# Reshaping a minibinder for Stage V sporulation protein G

This site on bacterial Stage V sporulation protein G poses a mixed chemical problem. Its strands expose aromatic and aliphatic side chains among arginines and lysines, while a neighbouring loop and helix present backbone groups, amides and further charges. A binder has to cover the greasy surface while compensating the polar groups that it takes out of water.

Target sequence: MQVTSVKVTKISGKGSFKGYAEVVLDNCFVVENIRIFERDGRFMLAFPSRKTKGGKFINVAHPINNETREMITEAVKKCC

The binder is a helical miniprotein of 73 residues.

Starting sequence: QRKYREDIKIAKEILIELIEMGSDEIRQNALNFFAFLDELEEKNGVVEVDEDEEEDVKYTLKEVAKLYEKVLQ

In silico complex, binder last:
């Protein structure tokens, strides 16, 4: 599985939040609303989720292993 | 002075460590909590945490502590 396209929407600001990413996987599947954070040289992606009442999360679409998480993260980082 | 401000800062530092060192499941949970606290901190740099937000902050701080102890063991 490969990231075949990345779109970054940058948001100006002082905090760790840098904007949004969209990634296309294998030219056939898009994940939208990925949030980009950068702090102290550390680049982090928060994949789309919903917060429920009481503070728990329901993930919408996310990696399920570190190899995939790192591959997607690196692909987005290269487009920043 | 808002009593959660320091706790949120400390929790975010812990979450960054978990994001770097955890299993994929721990990293996924830590990223969700980090994104929530970061967004809350930006929003409330001017306004107070309301009653609903306070409940979520308390839950998040407890879960961050649990995740941290789990990784250290």
């Amino acid at each position: 599985m490969q990231v075949t396209s990345v779109k970054v929407t940058k948001i100006s600001g002082k905090g760790s939040f840098k904007g949004y990413a969209e990634v296309v996987l294998d030219n056939c599947f898009v994940v939208e609303n990925i949030r980009i954070f950068e702090r102290d040289g550390r680049f982090m992606l928060a994949f789309p989720s919903r917060k429920t009442k009481g503070g728990k999360f329901i993930n919408v679409a996310h990696p399920i292993n570190n190899e995939t998480r790192e591959m997607i993260t690196e692909a987005v980082k290269k487009c920043c | 002075q808002r009593k959660y401000r320091e706790d949120i800062k400390i929790a975010k530092e812990i979450l960054i460590e978990l994001i770097e060192m955890g299993s994929d499941e721990i990293r996924q949970n830590a990223l969700n909590f980090f994104a929530f606290l970061d967004e809350l901190e930006e929003k409330n740099g001017v306004v107070e945490v309301d009653e609903d937000e306070e409940e979520d902050v308390k839950y998040t701080l407890k879960e961050v502590a649990k995740l941290y102890e789990k990784v250290l063991q």

Nothing here is measured: all structures and effects on binding are computational predictions. Each step makes one or more replacements in the binder, starting from the best design so far, and only a variant that scores above that design is carried forward.

## Step 1: Thr60→Ile

Thr60, in the binder's third helix, has no steady contact with the target. With isoleucine here, the design scores above the starting one, and the replacement is kept. Ile60 rests against target Gly55. Binder Phe36 also gains contact with target Phe57, and binder Asp56 with target Lys51 and Gly55, so the larger nonpolar side chain probably helps seat this whole edge.

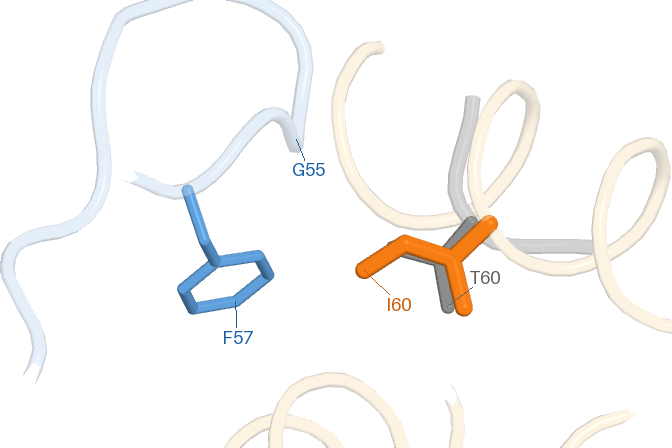
Thr60→Ile beside target Gly55 and Phe57, with the old side chain gray, the new one orange and the target's residues blue. In every panel, a dashed line is a polar contact in that particular model; the text counts only contacts that most of the models share.

## Step 2: Glu20→Arg

In the first helix, Glu20 lies against target Arg42. Reversing its charge scores about level with the best design so far, so glutamate stays. Arg20 still touches Arg42 despite their like charges, perhaps because flexible side chains can pack while holding their tips apart.

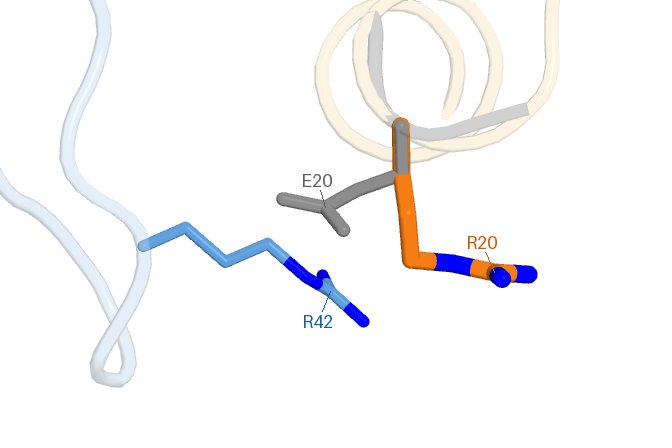
Glu20→Arg next to target Arg42.

## Step 3: Leu31→Phe

Leu31, in the second helix, contacts target Leu45. The phenylalanine variant scores far below the best design so far, and no reliable bound arrangement is predicted. Both side chains are hydrophobic, which suggests a problem of shape: a broad, rigid ring may not fit where leucine does.

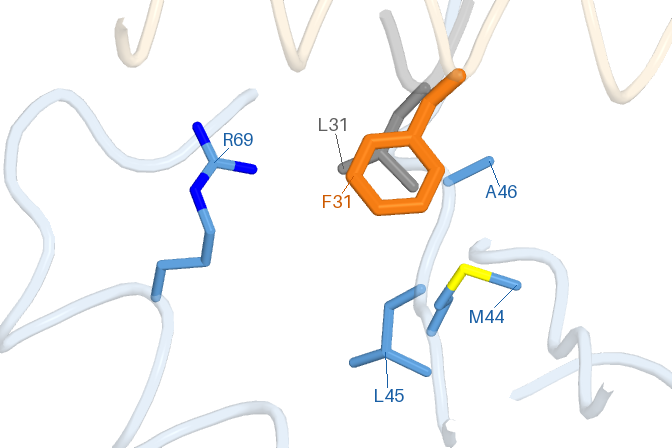
Leu31→Phe among target Met44, Leu45, Ala46 and Arg69.

## Step 4: Asp24→Asn, Leu31→Tyr and Phe34→Tyr

All three positions are in the second helix. Asp24 lies along target Ile64, Asn65 and Asn66, hydrogen-bonding to that stretch and forming a salt bridge with target Arg69. Leu31 touches target Leu45, and Phe34 covers target Phe37 and Met44.

Together, the replacements score far below the best design so far. Asn24 hydrogen-bonds to target Arg69 and the backbone of Pro63 and Ile64. Tyr31 spreads over target Met44, Leu45, Ala46 and Arg69, while Tyr34 keeps the old ring's partners. The salt bridge from binder Glu39 to target Arg35 is lost. Burying hydroxyl groups on a greasy patch may be costly, although this step cannot single out a cause.

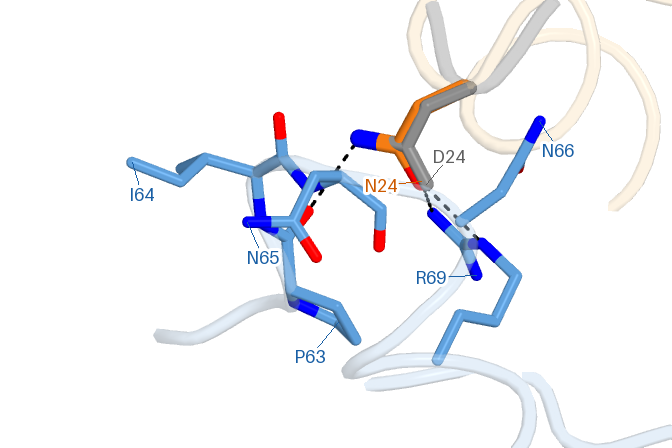
Asp24→Asn with target Pro63, Ile64, Asn65, Asn66 and Arg69.

## Step 5: Ile60→Leu

Ile60 sits against target Gly55. Its isomer leucine scores below it and is dropped. Leu60 only grazes target Phe57, and binder Asp56 loses its packing with target Lys51 and its hydrogen bonds to the backbone of target Gly54 and Gly55. Isoleucine seems to put nonpolar bulk where neither leucine nor threonine can.

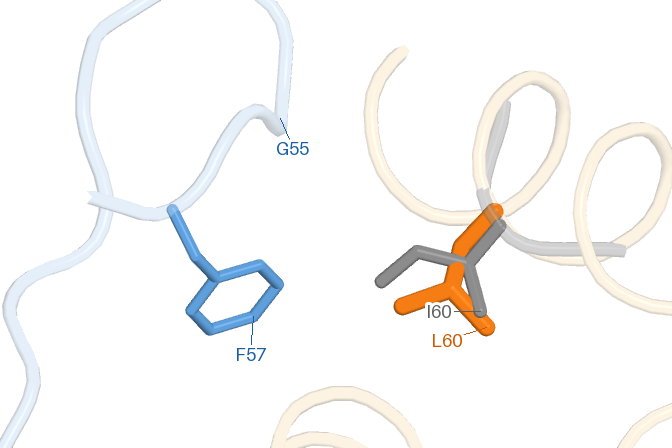
Ile60→Leu near target Gly55 and Phe57.

## Step 6: Leu31→Ala, Glu42→Arg and Ile60→Leu

Leu31 meets target Leu45, Glu42 in the second helix brushes target Gly15, and Ile60 meets target Gly55. This combination scores far below the best design so far and cannot be placed on the target with confidence. Leu60 is already unfavorable alone, and alanine may leave a gap at position 31, but the contributions cannot be separated.

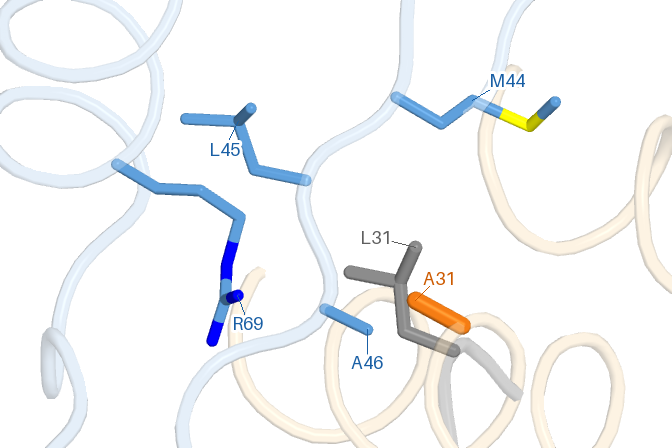
Leu31→Ala, with the variant laid onto the earlier design's pose, beside target Met44, Leu45, Ala46 and Arg69.

## Step 7: Phe36→Met

From the second helix, Phe36 leans on target Lys51 and Phe57. Methionine scores far below phenylalanine, leaving the binding geometry uncertain. A flat ring can pack against both another ring and a lysine's hydrocarbon stem, and a narrow, flexible chain probably substitutes poorly.

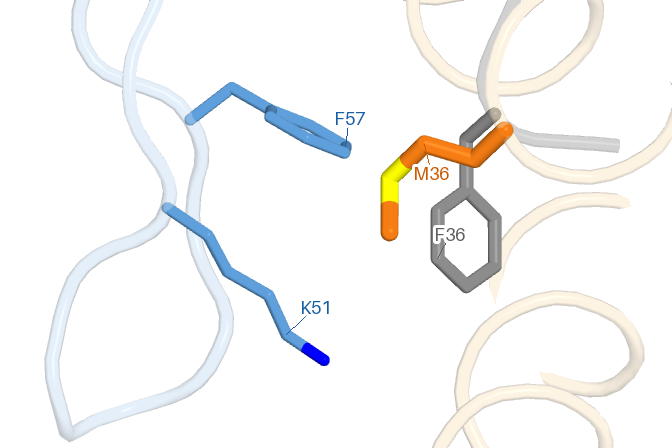
Phe36→Met with target Lys51 and Phe57.

## Step 8: Asp24→Leu

Asp24 hydrogen-bonds to the backbone of target Asn65 and pairs with target Arg69. Leucine at this position scores far below the best design so far. It still touches target Ile64 and Asn65, but the polar bonds are gone, and binder Arg27 stops packing against target Asn66. This position appears to need a side chain that can hydrogen-bond.

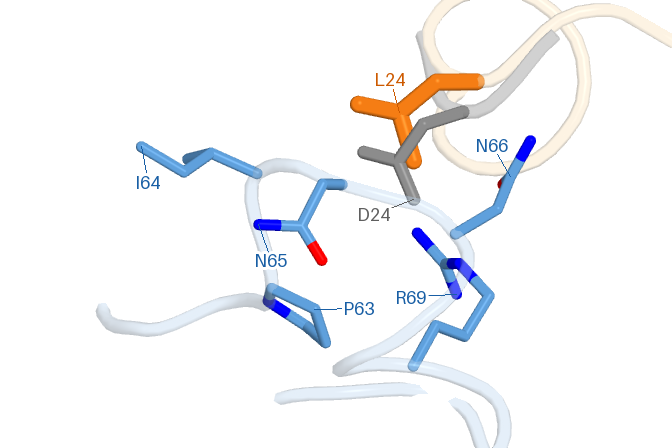
Asp24→Leu beside target Ile64, Asn65, Asn66 and Arg69.

## Step 9: Arg27→Gln

Arg27, in the second helix, hydrogen-bonds to target Asn66, lies against target Arg69 and forms a salt bridge with target Glu70. The glutamine variant scores far below the best design so far. Gln27 retains only the packing against Arg69, and binder Asp24 loses its salt bridge and shifts its hydrogen bond from the backbone of target Asn65 to that of Asn66. Arginine's reach and charge likely outweigh any repulsion from Arg69.

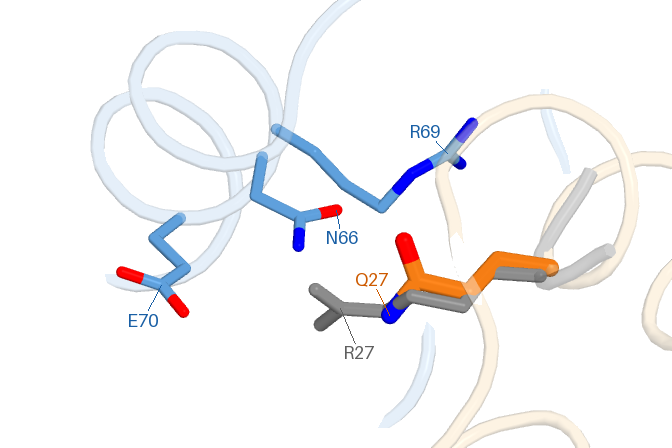
Arg27→Gln with target Asn66, Arg69 and Glu70.

## Step 10: Ile16→Glu

Ile16, in the first helix, nestles among target Arg39, Arg42 and Met44. Glutamate scores below isoleucine here. It forms salt bridges with both arginines, but gives up Met44, approaches the like charge of target Asp40, and costs binder Glu17 its pairing with Arg42. The new ion pairs apparently do not repay those losses.

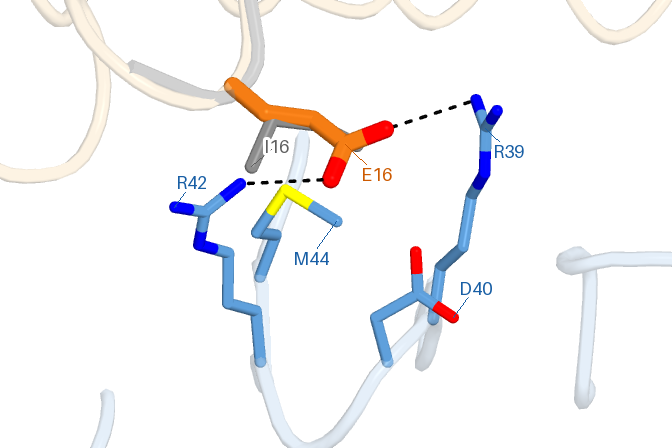
Ile16→Glu among target Arg39, Asp40, Arg42 and Met44.

## Step 11: Glu20→His, Leu31→Ile and Asp38→Ser

Glu20 touches target Arg42, Leu31 touches target Leu45, and Asp38, in the second helix, touches target Phe37. The variant scores below the best design so far. Each new residue keeps that partner and adds another on the target: Met44 for His20, Ala46 for Ile31 and a hydrogen bond to Ser16 for Ser38. These contacts do not explain the decline.

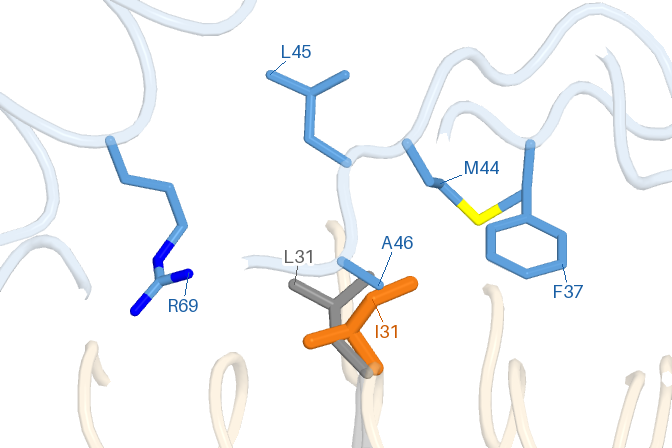
Leu31→Ile with target Phe37, Met44, Leu45, Ala46 and Arg69.

## Step 12: Phe34→Leu

Phe34 spans target Phe37 and Met44. With leucine in its place, the design scores far below the best so far, and the prediction settles on no dependable complex. Aromatic rings pack well with other rings and with methionine sulfur, which may be what leucine fails to reproduce.

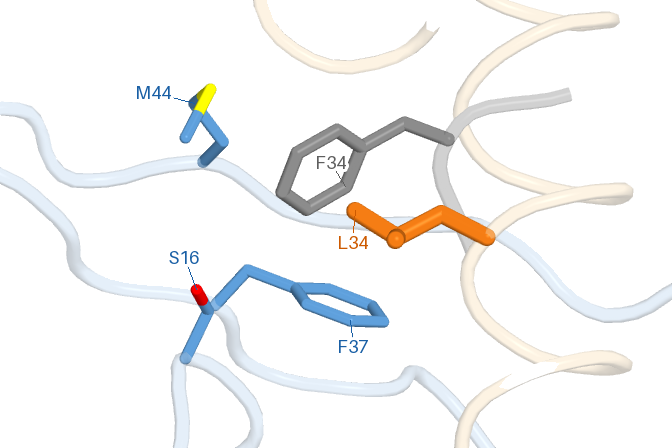
Phe34→Leu near target Ser16, Phe37 and Met44.

## Step 13: Phe33→Leu

The adjacent binder residue, Phe33, contacts target Phe57. Here leucine scores below phenylalanine. Leu33 hardly reaches the target ring, and binder Asp56 loses the same contacts as in step 5. Packing around Phe57 thus seems to support the hydrogen bonds to target Gly54 and Gly55.

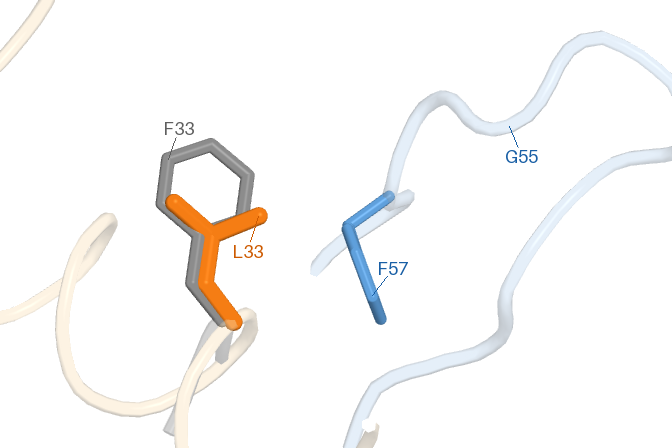
Phe33→Leu beside target Gly55 and Phe57.

## Step 14: Ile19→Leu, Phe33→Ile and Glu55→Asp

Ile19, in the first helix, rests on target Met44, and Phe33 on target Phe57. Glu55, in the third helix, has no lasting target partner. The result scores far below the best design so far, with no trustworthy placement from which to read contacts. Losing the ring at position 33 plausibly contributes, given step 13, but the other replacements may matter too.

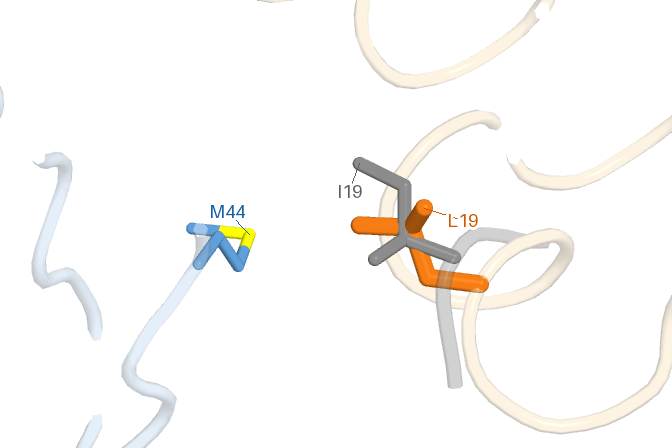
Ile19→Leu next to target Met44.

## Step 15: Tyr59→Glu

Tyr59, in the third helix, lies across target Gly54, Gly55 and Lys56. Glutamate scores on a par with tyrosine and is not adopted. Glu59 touches only Gly54, suggesting that the ring's broader coverage adds little to predicted binding.

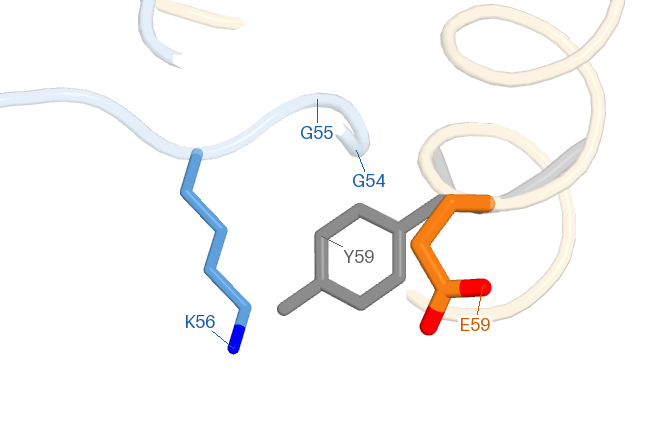
Tyr59→Glu with target Gly54, Gly55 and Lys56.

## Step 16: Asp24→Asn

Asp24 runs along target Ile64, Asn65 and Asn66, bonding to the Asn65 backbone and pairing with target Arg69. On its own, asparagine scores above the best design so far and is carried forward alongside Ile60.

Asn24 hydrogen-bonds to the backbone of target Pro63 and Ile64 and holds Arg69 through a hydrogen bond, while binder Leu31 gains contact with target Ala46. Unlike a carboxylate, an amide can donate hydrogen bonds to backbone carbonyls, which probably suits this loop. The decline in step 4 therefore points to one or both tyrosines.

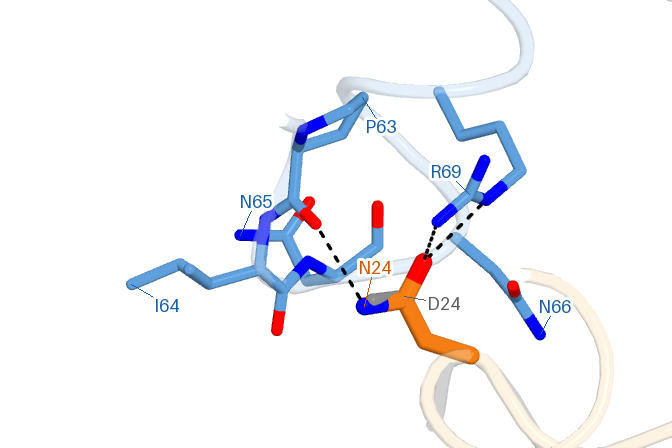
Asp24→Asn beside target Pro63, Ile64, Asn65, Asn66 and Arg69.

## Step 17: Phe36→Ala

Phe36 still contacts target Lys51 and Phe57. Trimmed to alanine, the design scores below the best so far. Ala36 just skims Phe57, and binder Asp56 loses its hydrogen bonds to target Gly54 and Gly55. As with methionine, the missing ring is the likely cause. The contacts do not explain why this drop is smaller, and the parent designs differ.

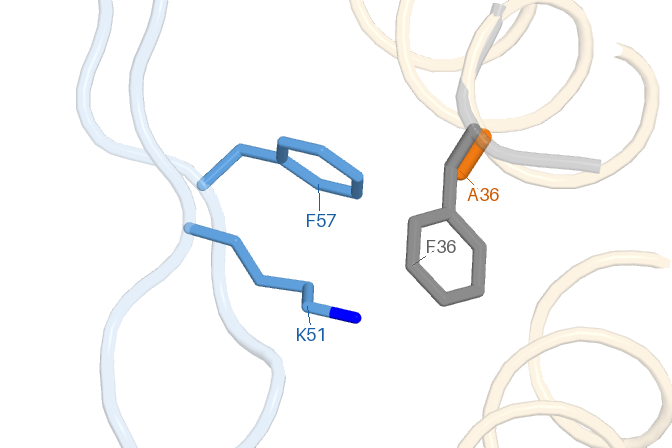
Phe36→Ala near target Lys51 and Phe57.

## Step 18: Asn24→Ser

Asn24 bonds to target Arg69 and the backbone of Pro63 and Ile64. Serine scores about even with it, so asparagine remains. Ser24 hydrogen-bonds to Arg69 and the backbone of target Pro63 and Asn65. A hydroxyl, like an amide, both donates and accepts, which may be what sets these two apart from aspartate and leucine.

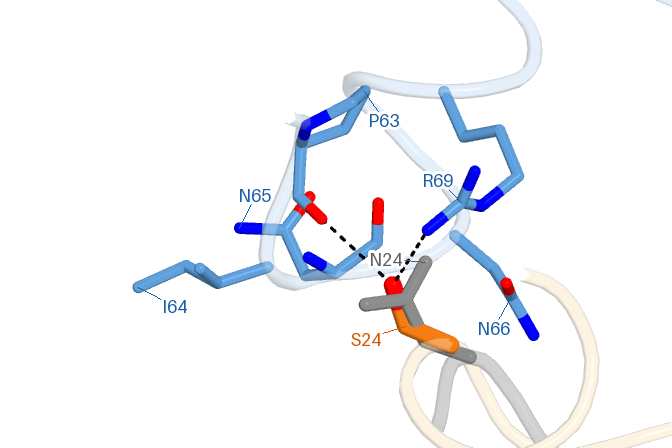
Asn24→Ser with target Pro63, Ile64, Asn65, Asn66 and Arg69.

## Step 19: Lys12→Leu, Glu13→Asp and Leu18→Val

In the first helix, Lys12 puts a positive charge near target Arg39, Glu13 makes only glancing contact with that arginine, and Leu18 has no steady target contact. The combination scores above the best design so far, and all three replacements are kept.

Leu12 packs against Arg39, Asp13 sits near the like charge of target Asp40, and Val18 stays out of the interface. Binder Leu31 trades target Ala46 for Met44, binder Phe34 reaches Arg39, and binder Glu39 loses its salt bridge to target Arg35. Exchanging repulsion for packing at position 12 is a plausible explanation, though no variant isolates it.

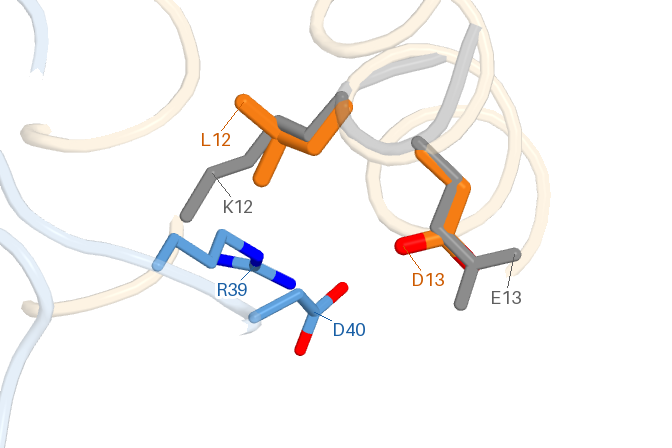
Glu13→Asp and Lys12→Leu beside target Arg39 and Asp40.

## The final design

The best design overall carries Lys12→Leu, Glu13→Asp, Leu18→Val, Asp24→Asn and Thr60→Ile. It scores far above the starting design, and its interface is predicted with confidence.

Final sequence: QRKYREDIKIALDILIEVIEMGSNEIRQNALNFFAFLDELEEKNGVVEVDEDEEEDVKYILKEVAKLYEKVLQ

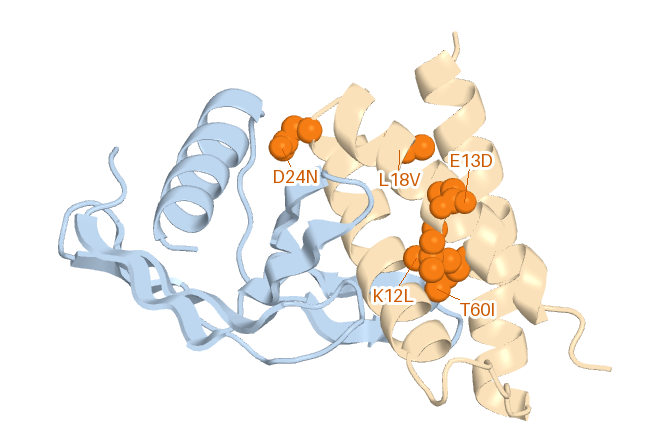
The whole final complex, with the target pale blue, the binder pale orange and the side chains that differ from the start as orange spheres.

## What this target wants from a binder

The predictions favor a closely fitted hydrophobic face on the binder's second helix: Leu31 against target Met44 and Leu45, Phe34 over target Phe37 and Met44, and Phe33 and Phe36 around target Phe57. On the flanks, they favor isoleucine at position 16 against target Met44 and the nearby arginines, and at position 60 against target Gly55, where binder Asp56 bonds to the backbone. Leu12 beside target Arg39 is favored as part of a group with Asp13 and Val18.

At the polar end, they favor a small, neutral hydrogen-bonding residue at position 24, either asparagine or serine, and arginine at position 27 to reach target Asn66 and Glu70. Binder positions 20 and 59 tolerate the charge changes tried.

The predictions argue against removing the interface phenylalanines, resizing Leu31, making position 24 nonpolar, or trading the packing of Ile16 for salt bridges. On this surface, extra contacts alone do not ensure stronger predicted binding, and each side chain has to match the shape and polarity of its spot.